# Side-chain swaps in a minibinder against a colicin E3-like ribonuclease domain

The binder covers a surface made mostly of loops on its target, a bacterial colicin E3-like ribonuclease domain-containing protein. A largely nonpolar stretch of the target runs beside a patch of charged side chains.

Target sequence: MPWVPLPQASFLRSLRSDFKGEKRWYSHDGKRIYTWDGEHGGEVEVFDKQGRHLGVADPITAQLIKPPVRGRRIDV

Starting minibinder, 73 residues: DGDEKENEMINLVVVPADMSDKDKRNEVRARTRAFLREWGMNKRITKIEFAEEFELNGKKWPAIYEVRLRKIQ

Backbone model:
């Protein structure tokens, strides 16, 4: 399948969100920013509040499952 | 925030909320070591801090811990 929708059971659905060129979700403590990438089999990208990549999280459990990719960032 | 970003990494570990604090920290340590082994990372745990708990659809989600890691040199 080319694009994967965000699962209904995802932890992201409990978080506050906005739109800044793409939809973004925010951790309750304000330290993390999440984005959903449906094009790569469905991945949650995790960033810190400075926009630095922290890794990839499981959309259901929130567990970090891949380490950060050097140089990957979002605009904050 | 800090000056040590090039040697530092943050892992996020999610553990059941119904475990004791001691058991949660032990599980966080074990899962972090497994993660480091899986990805071949030469790092040590320097700090484990509780970050937050979630609630989804009326159910209490597990707790998230931040695990600070530093490169072994």
């Amino acid at each position: 399948m080319p694009w994967v929708p965000l699962p209904q059971a995802s932890f992201l659905r409990s978080l506050r969100s906005d739109f800044k060129g793409e939809k973004r979700w925010y951790s309750h403590d304000g330290k993390r920013i999440y984005t959903w990438d449906g094009e790569h089999g469905g991945e949650v990208e995790v960033f810190d509040k400075q926009g630095r990549h922290l890794g990839v999280a499981d959309p259901i459990t929130a567990q970090l499952i891949k380490p950060p990719v050097r140089g990957r960032r979002i605009d904050v | 925030d800090g000056d040590e970003k090039e040697n530092e990494m943050i892992n996020l570990v999610v553990v059941p909320a119904d475990m004791s604090d001691k058991d949660k920290r032990n599980e966080v340590r074990a899962r972090t070591r497994a993660f480091l082994r899986e990805w071949g990372m030469n790092k040590r745990i320097t700090k484990i801090e509780f970050a937050e708990e979630f609630e989804l659809n009326g159910k209490k989600w597990p707790a998230i811990y931040e695990v600070r890691l530093r490169k072994i040199q």

All structures and outcomes described here are computed, so they are plausible predictions that no measurement has verified. Each variant is built on the best design so far, called the reference. Target residues are always labelled as such; all others belong to the binder.

## Lysine in place of Arg31, aspartate in place of Glu53

Arg31, in helix 1, grazes target Gln63, and Glu53, in strand 2, grazes target His28. For this variant, predicted affinity rises relative to the starting design.

The new residues keep the same faint contacts, while Phe35 gains packing against target Leu64. That may account for the gain, although neither swap can be credited alone. Both are carried forward.

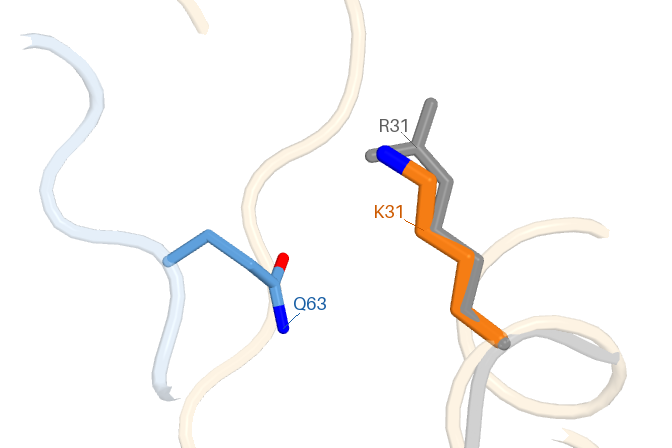
Lysine in place of Arg31 beside target Gln63, with the old side chain gray, the new one orange and target residues blue. In every panel, a dashed line is a polar contact in that particular model; the text follows the consensus of the predictions, so the two can differ.

## Leucine in place of both Val14 and Phe35

Val14, in strand 1, rests on target Ala62 and Gln63, and Phe35, in helix 1, covers target Leu64 through Pro67. When the two leucines are introduced, the modelled complex is far weaker.

The variant cannot be placed reliably on the target. Reshaping two packing residues at once may spoil the fit, and the reference stands.

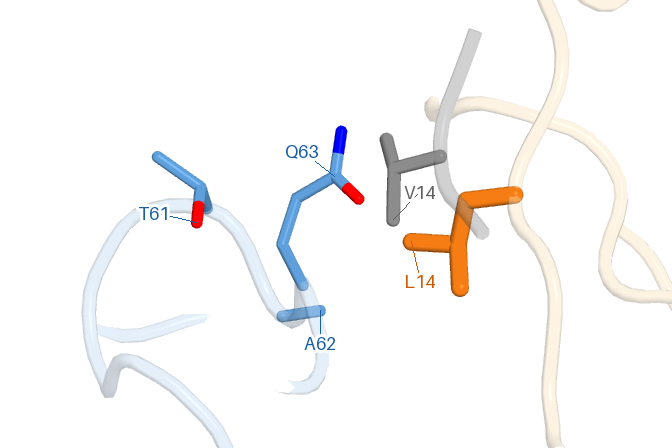
Leucine in place of Val14, with target Thr61, Ala62 and Gln63.

## Tryptophan in place of Phe35, leucine in place of Glu55

Phe35 lies across target Leu64 through Pro67, while Glu55, in strand 2, only brushes target Ser14. This pair seems to hurt predicted binding and is dropped.

Trp35 covers the same residues and Leu55 remains peripheral, but Trp39 loses its hydrogen bond to the backbone of target Ile65. The larger ring may disturb this neighbour one helical turn away.

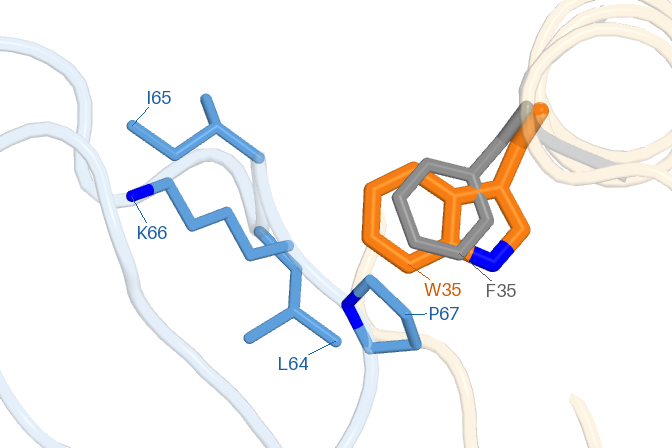
Tryptophan in place of Phe35, with target Leu64 through Pro67.

## Glutamate in place of Lys5, leucine in place of Ile64

Loop residue Lys5 has no lasting contact in the reference, and Ile64, in strand 3, grazes target Ala62. Modelling suggests that the binder gains affinity with these swaps, and both are kept.

Leu64 packs against target Ala62, as Phe54 now does, and Glu5 just reaches target Arg52. Lys31 gains a hydrogen bond to target Gln63, though bonds from Leu12 to target Gln63 and from Glu52 to target Asp29 lapse. Closer packing and a better charge match could both contribute.

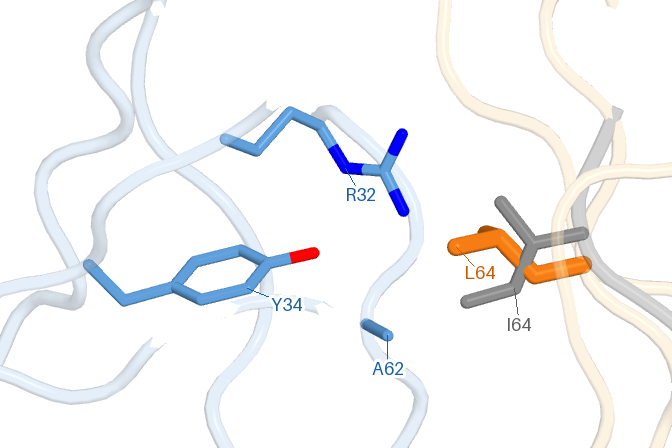
Leucine in place of Ile64, with target Arg32, Tyr34 and Ala62.

## Tyrosine in place of Ile10, valine in place of Lys31

Ile10, in strand 1, lightly touches target Leu54 and Leu64, and Lys31 hydrogen-bonds to target Gln63. The predicted affinity conferred by this pair trails far behind that of the reference.

Tyr10 only brushes target Leu64, and the Val31 side chain cannot hydrogen-bond. These changes seem small for such a loss; valine's poor suitability for helices may add to it.

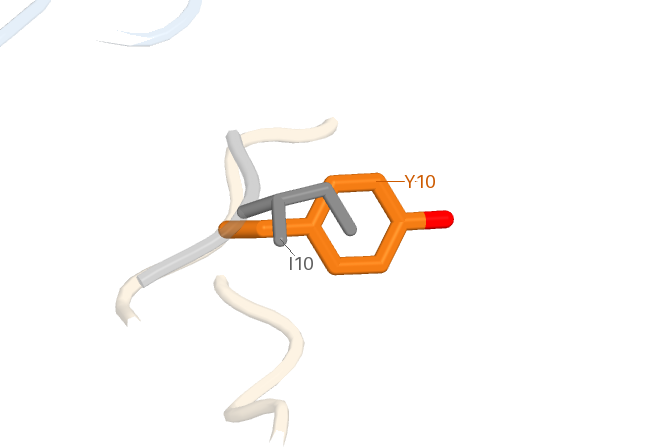
Tyrosine in place of Ile10, with no target residue near enough to draw.

## Tyrosine in place of Phe35, aspartate in place of Phe54

Phe35 spans target Leu64 through Pro67, and Phe54, in strand 2, sits against target Phe11 and Ala62. The computed verdict on this variant is an impaired binder.

Tyr35 hydrogen-bonds to the backbone of target Lys66 but gives up packing on target Leu64 and Pro67, and Asp54 makes no stable contact. The new bond probably cannot repay the lost nonpolar contact.

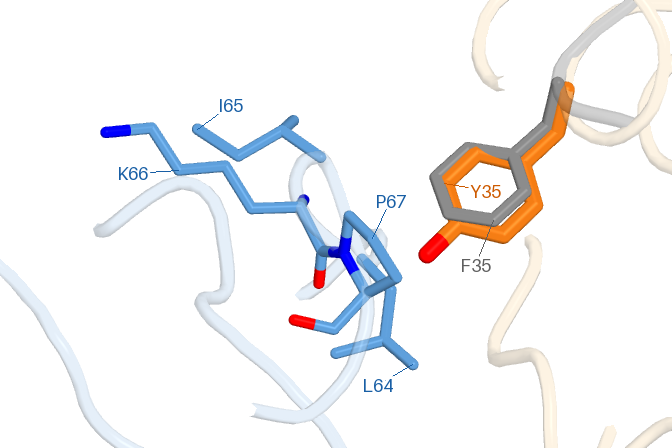
Tyrosine in place of Phe35, with target Leu64 through Pro67.

## Aspartate in place of Glu5, isoleucine in place of Leu64

Glu5 grazes target Arg52, and Leu64 packs against target Ala62. For this variant, predicted affinity falls sharply relative to the reference.

No dependable pose emerges, so contacts cannot explain the drop. Earlier designs accommodate Ile64, which casts suspicion on Asp5 or the combination.

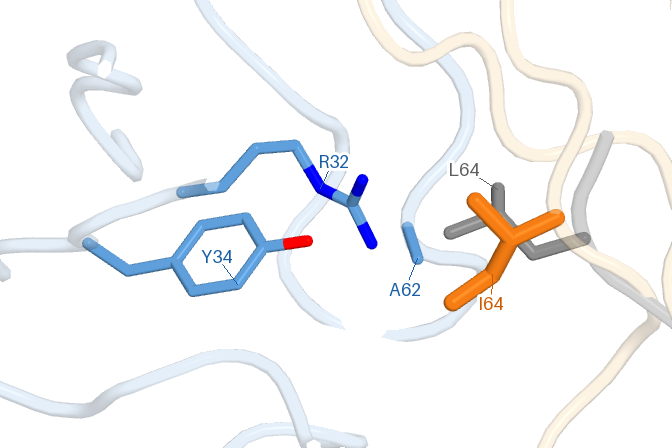
Isoleucine in place of Leu64, with target Arg32, Tyr34 and Ala62.

## Isoleucine in place of Phe54, methionine in place of Pro62

Phe54 contacts target Phe11 and Ala62, whereas Pro62, in strand 3, has no regular partner on the target. When these swaps are introduced, the modelled complex is much tighter, and the variant becomes the reference.

Ile54 retains only target Ala62, and Met62 stays out of contact. Leu12 and Glu52 recover their lapsed hydrogen bonds, and Trp61 gains packing on target Ile60. A smaller side chain at 54, or a strand freed of proline, may let the sheet settle better.

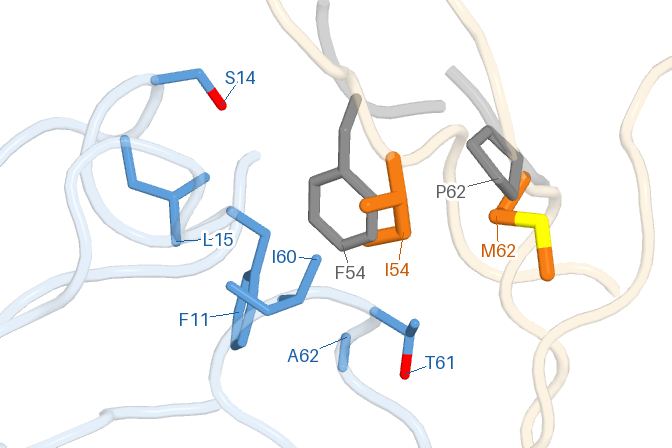
Isoleucine in place of Phe54 and methionine in place of Pro62, with target residues including Phe11, Ile60 and Ala62.

## Tryptophan in place of Met9, glutamate in place of Asn11

In strand 1, Met9 lies on target Pro67 and Pro68, and Asn11 skims target Leu64. This pair seems to hurt predicted binding severely.

Trp9 scarcely reaches target Pro68. Glu11 packs against target Leu64, but Phe35 no longer does. Flexible methionine may follow the proline rings better than a rigid indole, though Glu11 could share the blame.

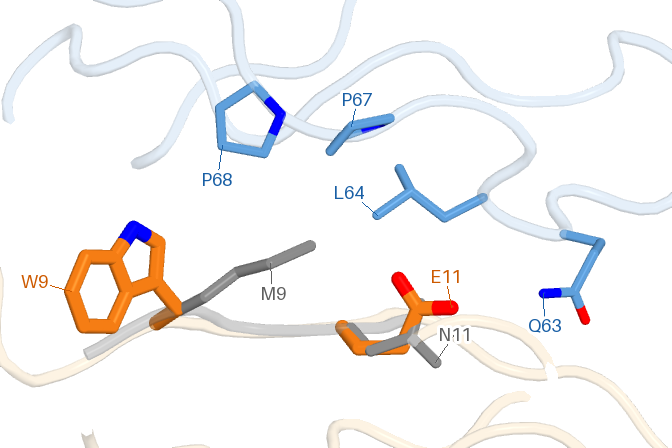
Tryptophan in place of Met9 and glutamate in place of Asn11, with target Gln63, Leu64, Pro67 and Pro68.

## Phenylalanine in place of Asp3, arginine in place of Glu49

Loop residue Asp3 forms a salt bridge with target Arg70, and Glu49, in strand 2, has no persistent contact. Modelling suggests that the binder roughly retains its affinity, and the reference is unchanged.

Phe3 loses the bridge, while Arg49 forms one with target Asp29 but approaches the like charges of target Lys31 and Arg32. These effects may cancel, or each may be small.

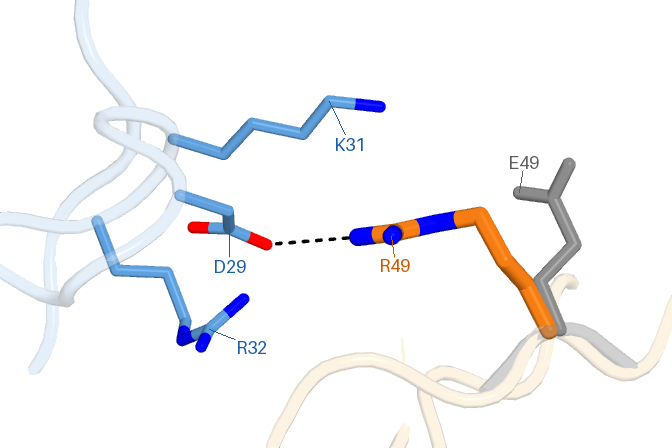
Arginine in place of Glu49, with target Asp29, Lys31 and Arg32.

## Tyrosine in place of Asp1, methionine in place of Glu4

Both acidic residues sit in the N-terminal loop and brush target Arg70. The predicted affinity conferred by their replacements falls far short of the reference's.

The variant has no reliable pose. Removing both negative charges may weaken longer-range attraction to this basic part of the target.

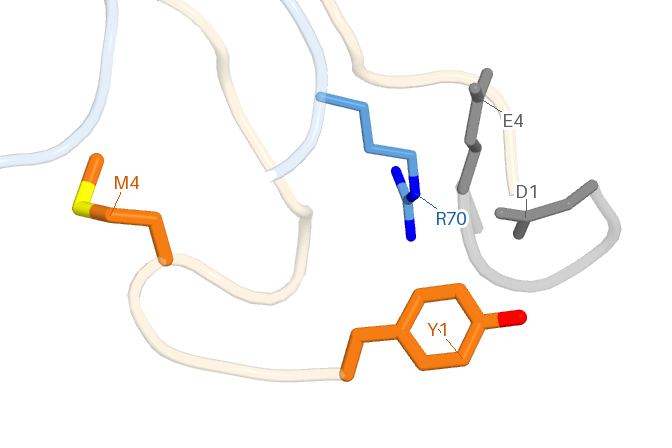
Tyrosine in place of Asp1 and methionine in place of Glu4, with target Arg70.

## Serine in place of Lys47, arginine in place of Trp61

Lys47, in strand 2, makes no sustained contact, and Trp61, in strand 3, rests on target Ile60 and Thr61. The computed verdict is a roughly equivalent binder, and neither swap is kept.

Neither new residue engages the target, and Lys31 loses its bond to target Gln63. Both that bond and the Trp61 packing appear dispensable here.

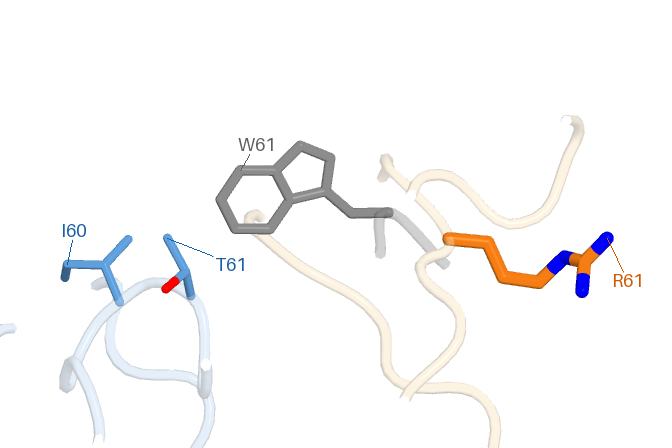
Arginine in place of Trp61, with target Ile60 and Thr61.

## Phenylalanine in place of Asp3, glutamate in place of Asp53

Asp3 pairs with target Arg70, and Asp53 grazes target His28. For this variant, predicted affinity stays about level, and the reference stands.

Phe3 again gives up the salt bridge, and Glu53 remains marginal. The bridge probably contributes little, as is common for ion pairs on flexible termini.

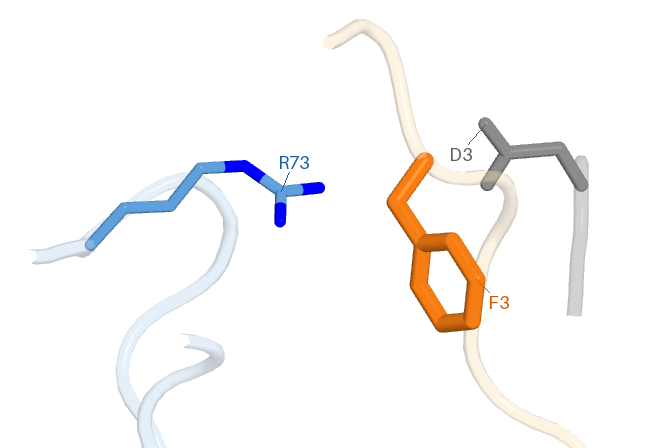
Phenylalanine in place of Asp3, with target Arg73.

## Phenylalanine in place of Lys31, aspartate in place of Glu52

Lys31 bonds to target Gln63. Glu52, in strand 2, forms a salt bridge with target Arg32 and hydrogen-bonds to the backbone of target His28 and Asp29. When these swaps are introduced, the modelled complex is far weaker.

Asp52 holds only target His28, Phe31 hardly meets target Gln63, and Trp39 loses its bond to target Ile65. Aspartate is probably too short for glutamate's network, although Phe31 may also contribute.

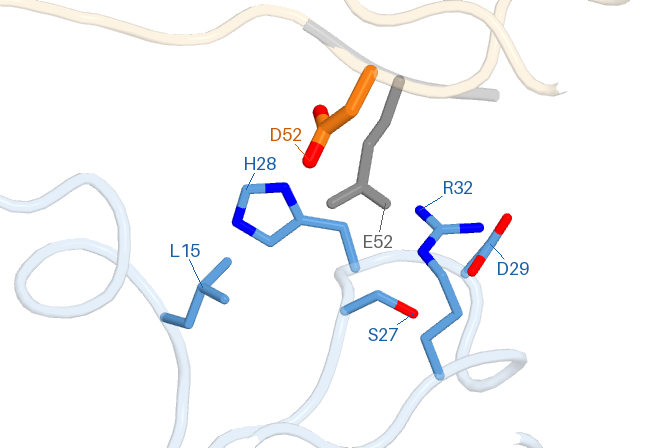
Aspartate in place of Glu52, with target residues including His28, Asp29 and Arg32.

## Tyrosine in place of Asp3, phenylalanine in place of Ile54

Asp3 bridges to target Arg70, and Ile54 sits on target Ala62. This pair seems to hurt predicted binding.

Tyr3 only skims target Arg70. Phe54 regains target Phe11, but Leu12 loses its bond to target Gln63, and Glu52 its bond to the backbone of target His28. Since position 3 tolerates a similar ring, Phe54 is the likelier cause.

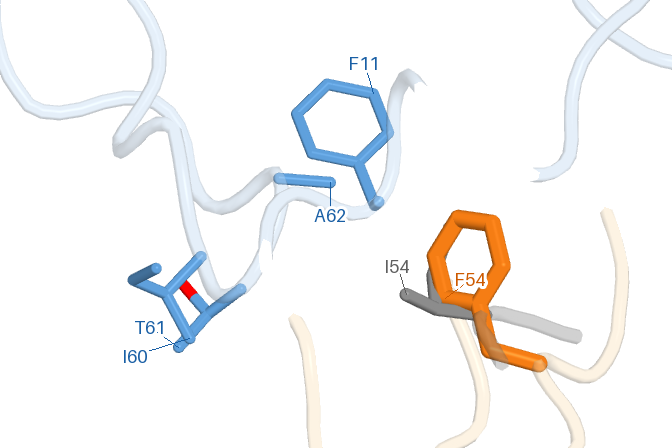
Phenylalanine in place of Ile54, with target Phe11, Ile60, Thr61 and Ala62.

## Tyrosine in place of Asn11, glutamate in place of Asp53

Asn11 and Asp53 lightly touch target Leu64 and His28, respectively. The predicted affinity conferred by these swaps trails that of the reference by a wide margin.

Tyr11 hydrogen-bonds to target Gln63 and the backbone of target Leu64, while Val14, Lys31 and Phe35 lose contacts along the same loop. Glu53 remains marginal and is tolerated in an earlier variant, so the bulky tyrosine probably displaces more useful interactions.

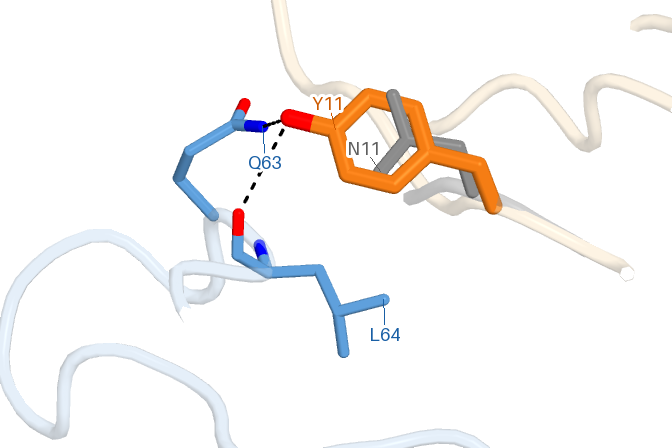
Tyrosine in place of Asn11, with target Gln63 and Leu64.

## The resulting design and the target's preferences

The best design is the variant that introduces Ile54 and Met62, which also carries Glu5, Lys31, Asp53 and Leu64. It is predicted to bind far better than the start, with a confidently modelled interface.

Final sequence: DGDEEENEMINLVVVPADMSDKDKRNEVRAKTRAFLREWGMNKRITKIEFAEDIELNGKKWMALYEVRLRKIQ

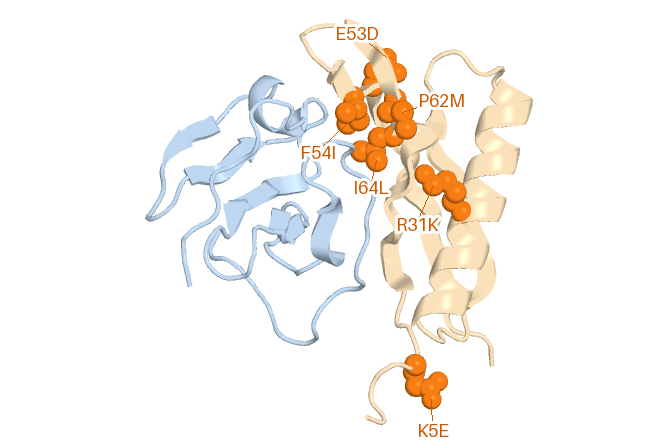
The whole final complex, with the target pale blue, the binder pale orange and side chains that differ from the start as orange spheres.

The predictions favor close nonpolar packing along target Ala62 through Pro68. Leu12 and Val14 supply packing and backbone hydrogen bonds, supported by flexible methionine at 9, phenylalanine at 35 and hydrogen-bonding tryptophan at 39. Near target Ala62 they favor aliphatic Ile54 and Leu64, each adopted alongside another swap. At the charged patch they favor a full-length glutamate at 52, which joins Glu66 in pairing with target Arg32.

Positions 3 and 61 appear tolerant, though the N-terminus seems best kept acidic overall. With the caveat that every swap is tested in a pair, the predictions disfavor bulky rings at 9 through 11, nonpolar residues at 31, replacements for Phe35, and aspartate at 5, 52 or 54.